Researcher: The target is a DUF3240 domain-containing protein from Sphingomonadales: MNRVVLRLSCAAGDADTIAEVLRDHLRAPVHLRREEVLGRDFDDAATGERVAGSLARAAIEVELADGQVASAVEAARTARRRLPFRWRTTAVLDGGRVE

The starting antibody Fv, numbered sequentially along each chain, is: VH: EVQLVESGGGLVQPGGSLRLSCAASGFTFSDYRMNWVRQAPGKGLEWVGEIFPDPPRGTTHYAESVKGRFTISRDDSKNSLYLQMNSLKTEDTAVYYCARADVIDDSSREDHTYLDPWGQGTTVTVSS VL: DIVMTQTPLSLSVTPGQPASISCKSSQSLTGVFGIILLNWVLQKPGQSPQRLIYEASNRFSGVPDRFSGSGSGTDFTLKISRVEAEDVGVYYCMQDYKLITFGQGTKLEIK

Predicted structure:
Amino acid sequence: MNRVVLRLSCAAGDADTIAEVLRDHLRAPVHLRREEVLGRDFDDAATGERVAGSLARAAIEVELADGQVASAVEAARTARRRLPFRWRTTAVLDGGRVE
Amino acid sequence: EVQLVESGGGLVQPGGSLRLSCAASGFTFSDYRMNWVRQAPGKGLEWVGEIFPDPPRGTTHYAESVKGRFTISRDDSKNSLYLQMNSLKTEDTAVYYCARADVIDDSSREDHTYLDPWGQGTTVTVSS
Amino acid sequence: DIVMTQTPLSLSVTPGQPASISCKSSQSLTGVFGIILLNWVLQKPGQSPQRLIYEASNRFSGVPDRFSGSGSGTDFTLKISRVEAEDVGVYYCMQDYKLITFGQGTKLEIK
């Protein structure tokens, strides 16, 4: 089964909860970081973000099997309490751990 | 003026059903997460559940005490929130409030949630 | 579910004196980015609940500056520096870190 990285961009206030659900669902490490998003479409933005011209979001990343993506996104959807999140997957071509 | 008005409360027997409505005005209802909160006589506030404004039906979540018996729905064209209550128990006796939460297009409340406004409440009494 | 525990459950205060209400959560309400998902709500006698404090310490517009909130993690406090007659009611802490839960409420009365 092919491996992918699932990346979500969600409201910062949802980051802990969505990451927890993904970690529990996939039993995998979940990476979190704060990000500022410079964009042209602020439909999801808070008023302060529209004035600043950037979006304050959290990026959540986890590696998973391609077949797990639908269930992982559904778990994240049920945990979302704030602004909508965006998600995408990217293929993992190669990887490893250096000892 | 932002307003929420609950209706549909009344007296019902255990095992019965009742449908509550919450009429919204003064804001763009379709932009907001909506909640039901109840208060048993002489008791504190208890969250019942929520519904998001995401199409097509809205994602819902429920308190464990009502899960499987209560269903929250919304009709954005009528600016209305509903609570269908089935298999009612005496412990469901309470004043039921609807309350608005910020989710999208908040006017400066980034990355947090609070309930405002609240309706005036409608009373549900479940007794034999 | 996150359990919210308030103390005291009842408080009787002489007008002009301070009041303090404690709220403890069964788990941290502070996110990894420092966002504190704790609110305070006031229900005056015969009225519906109304907003008071968000993110533990921020007053909503129209809330008098004699109200102040503090705390992080699991321990939170609401203080009223000089209690007035209009402050009578039941105060609830509320979390929205996970599915919403309320504290038991603290009834504030005037002596």
């Amino acid at each position: 089964m092919n491996r992918v990285v699932l990346r979500l961009s969600c409201a910062a206030g949802d980051a802990d909860t969505i990451a927890e659900v993904l970690r529990d669902h996939l039993r995998a490490p979940v990476h979190l970081r704060r990000e500022e998003v410079l964009g042209r479409d602020f439909d999801d933005a808070a008023t302060g973000e529209r004035v600043a011209g950037s979006l304050a979001r959290a990026a959540i990343e986890v590696e998973l099997a391609d077949g797990q993506v639908a269930s992982a996104v559904e778990a994240a959807r049920t945990a979302r309490r704030r602004l909508p999140f965006r998600w995408r997957t990217t293929a993992v071509l190669d990887g490893g751990r250096v000892e | 003026e932002v307003q929420l008005v609950e209706s549909g409360g009344g007296l019902v027997q255990p095992g019965g059903s009742l449908r509550l409505s919450c009429a919204a005005s003064g804001f763009t209802f379709s932009d907001y997460r909506m909640n039901w909160v109840r208060q048993a006589p002489g008791k504190g506030l208890e969250w019942v559940g929520e519904i998001f404004p995401d199409p097509p039906r809205g994602t819902t979540h429920y308190a464990e005490s009502v899960k499987g018996r209560f269903t929250i729905s919304r009709d954005d064209s009528k600016n209305s929130l509903y609570l269908q209550m089935n298999s009612l128990k005496t412990e469901d006796t309470a004043v039921y409030y609807c309350a608005r939460a910020d989710v999208i297009d908040d006017s400066s409340r980034e990355d947090h949630t609070y309930l405002d406004p609240w309706g005036q409440g409608t009373t549900v009494t479940v007794s034999s | 579910d996150i359990v919210m525990t308030q103390t005291p459950l009842s408080l009787s205060v002489t007008p002009g004196q301070p009041a303090s209400i404690s709220c403890k959560s069964s788990q941290s309400l502070t996110g990894v980015f420092g966002i504190i998902l704790l609110n305070w709500v006031l229900q005056k006698p015969g009225q519906s609940p109304q907003r008071l404090i968000y993110e533990a310490s921020n007053r909503f517009s129209g809330v008098p500056d004699r109200f102040s909130g503090s705390g992080s993690g699991t321990d939170f406090t609401l203080k009223i520096s000089r209690v007035e007659a209009e402050d009578v009611g039941v105060y609830y802490c509320m979390q929205d870190y996970k599915l919403i839960t309320f504290g038991q409420g603290t009834k504030l009365e005037i002596k």

Modeller: Every structure and effect on binding here comes from computation, not experiment.

Researcher: The first variant is HC T113Y + LC L37F, where HC and LC mark the binder's heavy and light chains; unmarked residues are the target's. Neither old residue makes steady contact. Would adopting it improve our hit?

Modeller: Yes, a predicted improvement, so both changes stay. Both rings rest against Arg82, and LC Phe37 also meets Gly13, probably filling empty space. The binder shifts, adding salt bridges to Glu36 and Arg34.

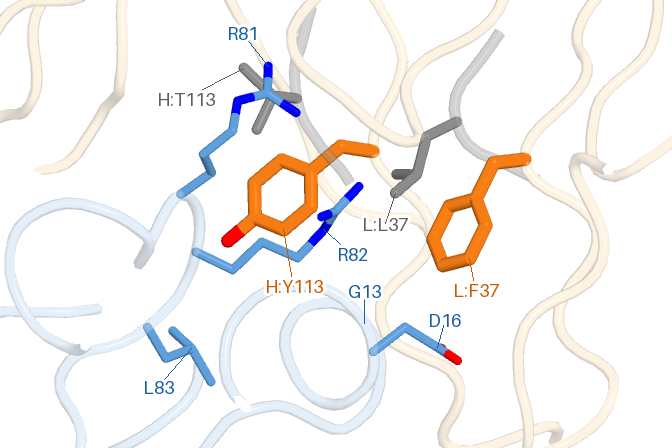
LC L37F + HC T113Y near Gly13 and Arg82, with old side chains gray, new ones orange and target residues blue. Throughout, dashed lines are the polar contacts of just the one model drawn; the text follows the consensus of the predictions, so the two can differ.

Researcher: LC F33Q + LC F37Q replaces one ring touching Ala12, Ala15, Arg33, Arg34 and Ala58, and another touching Gly13 and Arg82. Should it bind worse than the best design so far?

Modeller: Yes, far worse in the prediction. The binder cannot be placed reliably, so its contacts are unknown. Polar glutamines probably suit these largely nonpolar patches poorly.

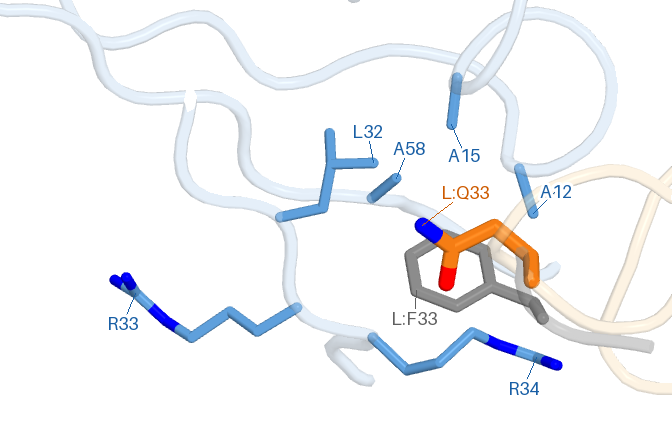
LC F33Q, laid onto the earlier pose, near Ala15, Arg33 and Ala58.

Researcher: In HC D105Y + HC E110N + LC Y97F, the aspartate has no steady partner, the glutamate pairs with Arg34 and the tyrosine lies against Asp16. Is binding unchanged?

Modeller: No, predicted binding goes up, and all three carry forward. HC Tyr105 reaches Gly48 and Glu49, HC Asn110 hydrogen-bonds to Arg34, and LC Phe97 still covers Asp16. The added packing may explain the gain, though no change is isolated.

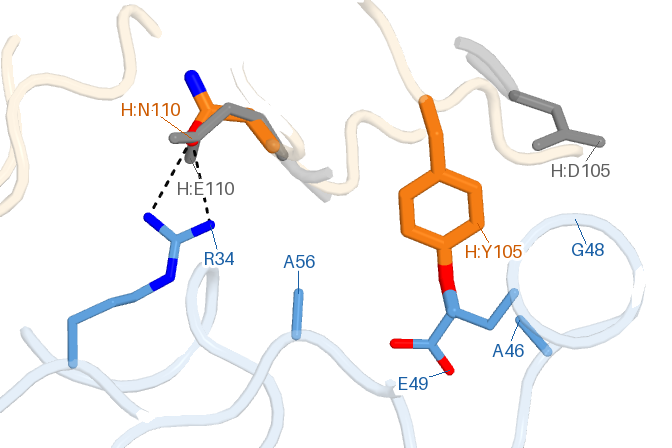
HC D105Y + HC E110N near Arg34, Gly48 and Glu49.

Researcher: Take HC R33Y + HC F52T + LC D96W. The arginine hydrogen-bonds to Arg81's backbone, the phenylalanine spans Arg80 to Arg82, and the aspartate pairs with Arg81 and Arg82. Is this variant stickier?

Modeller: No, it is modelled as less sticky. HC Tyr33 bonds to the backbones of Arg80 and Arg81, but HC Thr52 loses contact and LC Trp96 cannot form salt bridges. Removing an acid beside clustered arginines is plausibly costly.

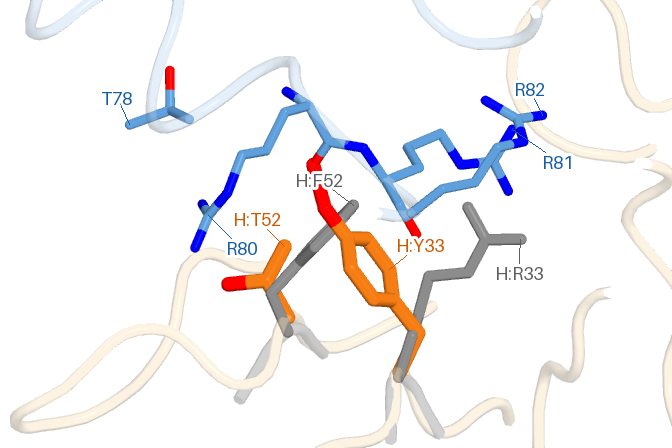
HC R33Y + HC F52T near Arg80 to Arg82, with the old binder laid onto the new pose.

Researcher: HC Y105D + LC F33Y alters the ring on Gly48 and Glu49 and the ring on Ala15, Arg33, Arg34 and Ala58. Would switching improve our hit?

Modeller: No, a predicted setback. HC Asp105 bonds to Thr47 instead, while LC Tyr33 keeps its packing and adds a bond to Arg33's backbone. Two hydrogen bonds to Arg34 disappear. The new polar contacts may not repay the cost of shedding water.

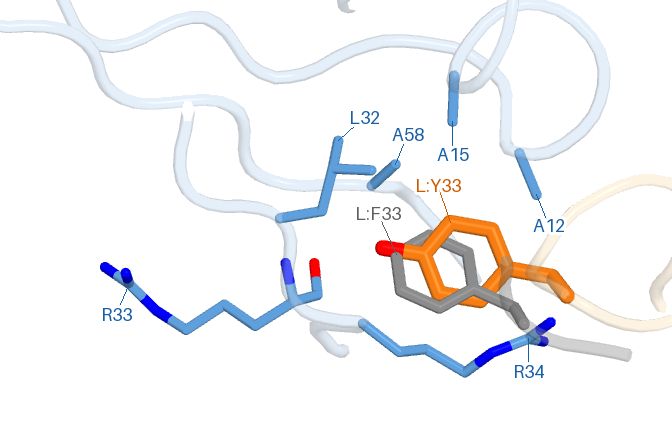
LC F33Y near Ala15, Arg33, Arg34 and Ala58.

Researcher: With LC F37S + LC L99M, we replace the ring on Gly13 and Arg82 and a leucine whose backbone bonds to Arg81. Should binding be worse?

Modeller: Yes, it is expected to be worse. LC Ser37 only grazes Arg82, as LC Met99 does Arg81. Serine is probably too small to fill the ring's space.

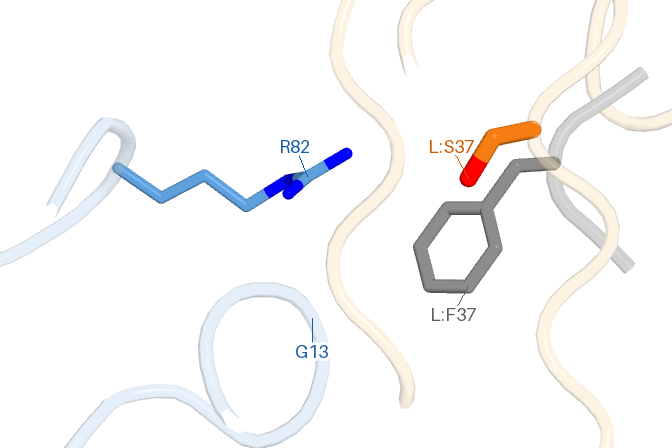
LC F37S beside Gly13 and Arg82.

Researcher: HC D111Y + LC K98L replaces an aspartate brushing Ala11 and a lysine paired with Glu20. Does that leave binding unchanged?

Modeller: No, computed binding drops sharply. HC Tyr111 meets Ala11, Glu49 and Ala56, but LC Leu98 has no steady partner, and HC His61 loses its bond to Thr78. The missing Glu20 salt bridge is a likely contributor.

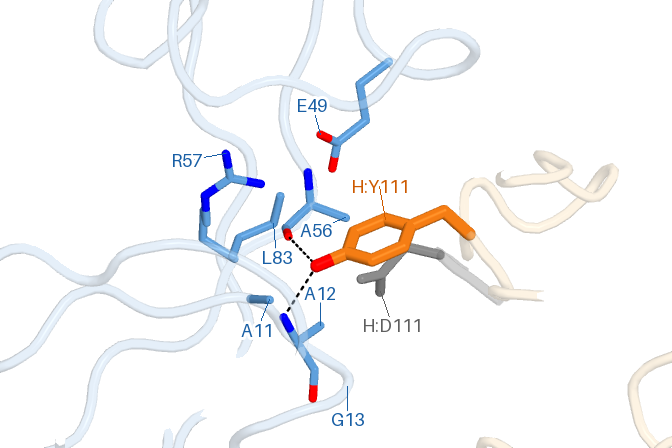
HC D111Y near Ala11, Glu49 and Ala56.

Researcher: HC F52I + HC Y113V + LC F97H exchanges rings touching Arg80 to Arg82, Arg82 alone and Asp16, respectively. Does it make the binder stickier?

Modeller: No, about equally sticky as modelled, so it is set aside. HC Ile52 retains Arg80 and Arg81, HC Val113 retains Arg82, and LC His97 stays on Asp16, adding a backbone bond to Thr17. New contacts may offset reduced packing on Arg82.

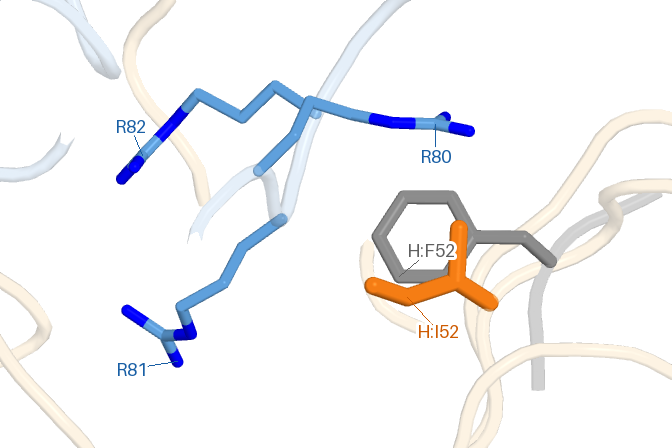
HC F52I beside Arg80, Arg81 and Arg82.

Researcher: In HC R109G + HC Y113T, the arginine engages Arg34, Glu36 and Ser54, and the tyrosine leans on Arg82. Would this improve on the best design so far?

Modeller: No, a lateral move by prediction. HC Gly109 bonds to Ala56 backbone to backbone, and HC Thr113 hardly reaches Arg82. Neither large side chain seems essential.

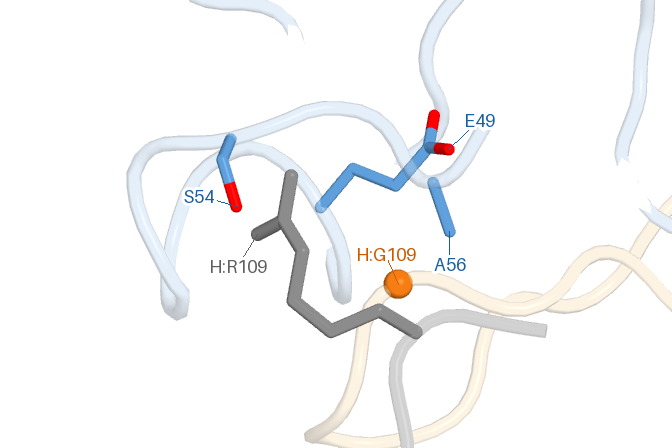
HC R109G near Ser54 and Ala56, with the old binder laid onto the new pose.

Researcher: HC Y32P + HC S108R + HC R109S replaces a tyrosine skimming Thr47, a serine skimming Arg34 and that same well-connected arginine. Should it bind worse?

Modeller: No, predicted binding is about the same. HC Pro32 and HC Ser109 make no steady contact, and HC Arg108 just brushes Arg34. The old arginine's bonds may be worth little more than bonds to water.

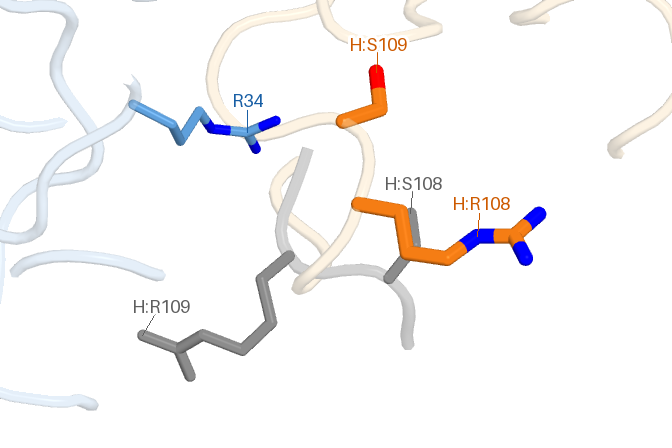
HC S108R + HC R109S near Arg34, with the old binder laid onto the new pose.

Researcher: HC R33W + LC F37Y changes the arginine bonded to Arg81's backbone, despite their like charges, and the ring on Gly13 and Arg82. Is binding unchanged?

Modeller: No, modelled binding goes down. HC Trp33 lies against Arg81 and Arg82, and LC Tyr37 keeps both partners, but LC Asp96 loses its salt bridge to Arg81. Extra bulk may disturb that pairing.

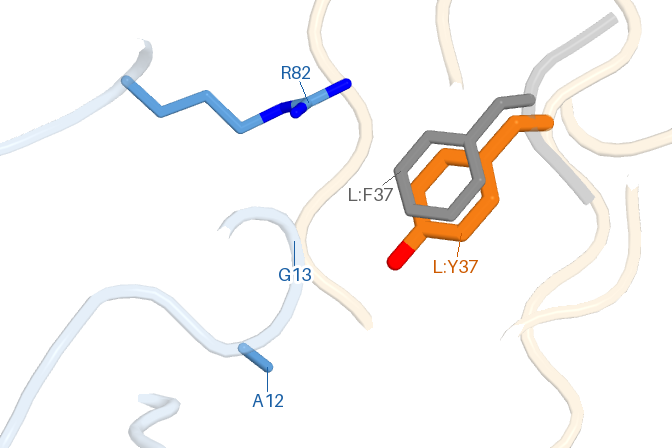
LC F37Y near Ala12, Gly13 and Arg82.

Researcher: Consider HC D111F + LC L99Y + LC I100D. The aspartate grazes Ala11, the leucine's backbone bonds to Arg81, and the isoleucine grazes Arg81. Is it stickier?

Modeller: No, it is predicted to be about equally sticky. HC Phe111 meets Ala46, Glu49 and Leu83, while LC Tyr99 scarcely contacts Arg81. LC Asp100 pairs with Arg81 as LC Asp96 lets go of it, apparently trading one salt bridge for another.

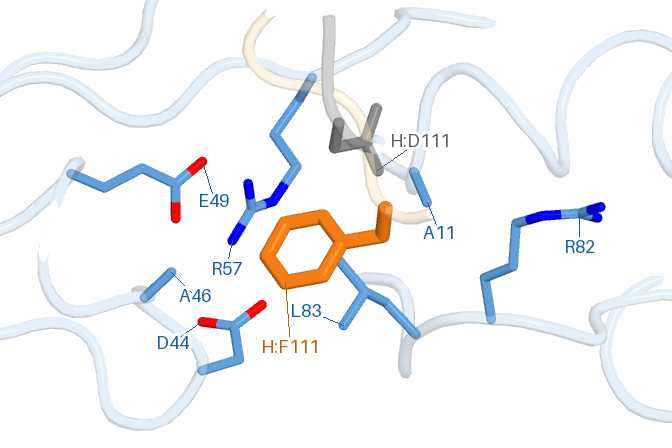
HC D111F near Ala46, Glu49 and Leu83.

Researcher: In HC S108Y + LC G31H + LC V32Y, the serine brushes Arg34, the glycine brushes Asp16, and the valine holds Asp16 through packing and a backbone bond. Would adopting it improve our hit?

Modeller: No, a large predicted setback, with no trustworthy placement to supply contacts. Three bulky rings may simply not fit.

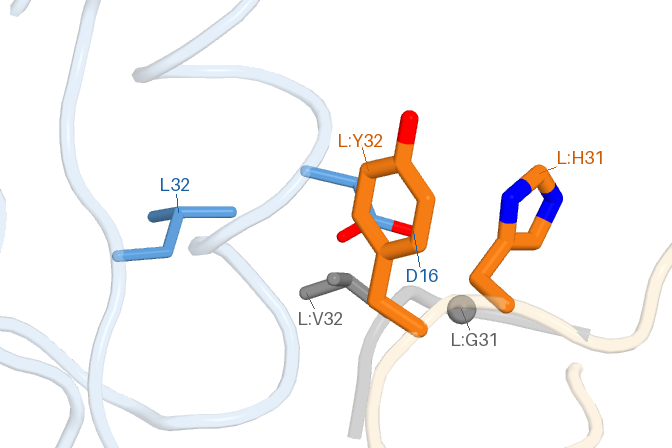
LC G31H + LC V32Y near Asp16 and Leu32.

Researcher: HC R109H + LC F37Y revisits the arginine on Arg34, Glu36 and Ser54 and the ring on Gly13 and Arg82. Should this bind worse?

Modeller: Yes, it is computed to be worse. HC His109 only skims Ala56, and LC Tyr37 sits loosely by Ala12, Gly13 and Arg82. Since other variants tolerate losing that arginine, the added hydroxyl is the likelier cause.

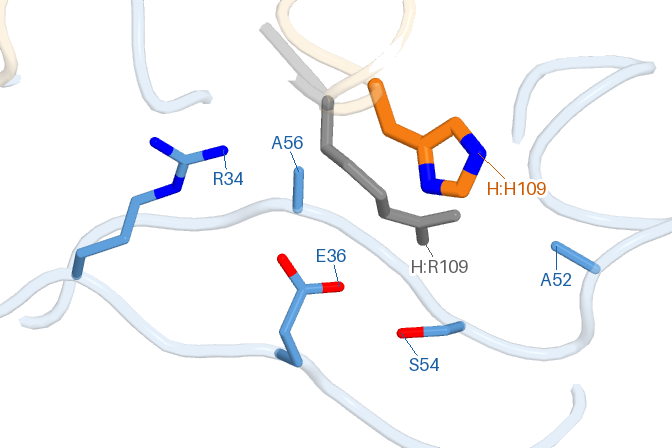
HC R109H near Arg34, Glu36, Ser54 and Ala56.

Researcher: HC F52L + LC K98R replaces the ring spanning Arg80 to Arg82 and the lysine paired with Glu20. Does binding stay unchanged?

Modeller: No, predicted binding rises, and both changes are kept. HC Leu52 covers Arg80 and Arg81, LC Arg98 keeps the Glu20 bridge, and LC Leu99 gains packing against Arg81. Arginine's broad charged group may pair better with glutamate, but either change could be responsible.

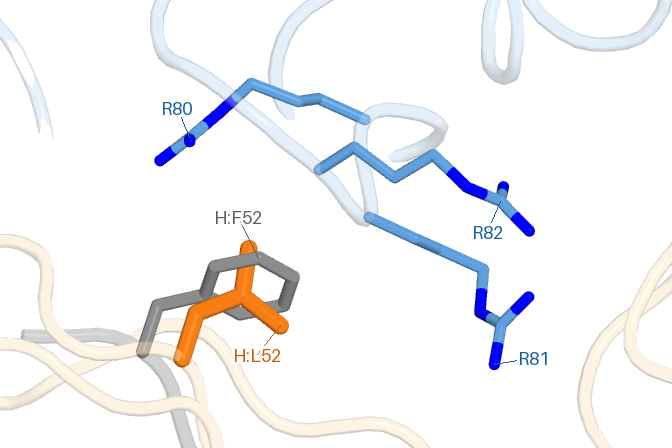
HC F52L beside Arg80, Arg81 and Arg82.

Researcher: Which design is best overall?

Modeller: That last variant, carrying HC F52L + HC D105Y + HC E110N + HC T113Y + LC L37F + LC Y97F + LC K98R. It is predicted to bind far better than the start, with moderate confidence in its interface: VH: EVQLVESGGGLVQPGGSLRLSCAASGFTFSDYRMNWVRQAPGKGLEWVGEILPDPPRGTTHYAESVKGRFTISRDDSKNSLYLQMNSLKTEDTAVYYCARADVIYDSSRNDHYYLDPWGQGTTVTVSS VL: DIVMTQTPLSLSVTPGQPASISCKSSQSLTGVFGIIFLNWVLQKPGQSPQRLIYEASNRFSGVPDRFSGSGSGTDFTLKISRVEAEDVGVYYCMQDFRLITFGQGTKLEIK

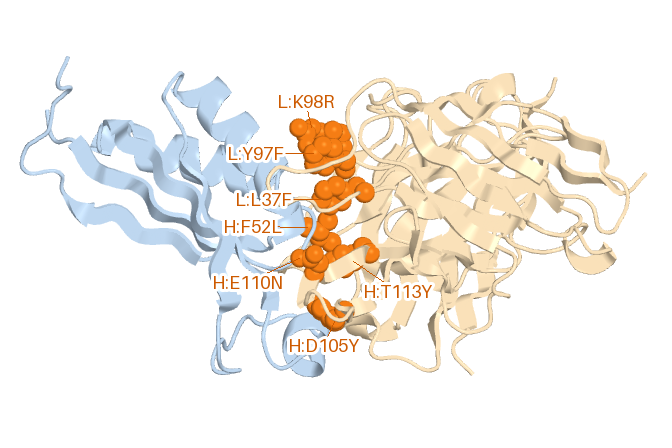
The final complex, with the target pale blue, the binder pale orange and changed side chains as orange spheres.

Researcher: What does this target want from a binder?

Modeller: The changes come in groups, so individual roles are inferred. The predictions favor acids at HC 50, HC 54 and LC 96 facing Arg80 to Arg82, with a nonpolar side chain such as leucine at HC 52. They also favor a positive charge at LC 98 for Glu20, phenylalanine at LC 33 against Ala15 and Ala58, phenylalanine at LC 37 against Gly13 and Arg82, and tyrosine at HC 105 over Gly48.

HC 109 and HC 113 appear tolerant. The predictions argue against polar replacements for those two phenylalanines, even tyrosine, against removing the charges at LC 96 and LC 98, and against bulky rings at HC 33 or around LC 31 and LC 32.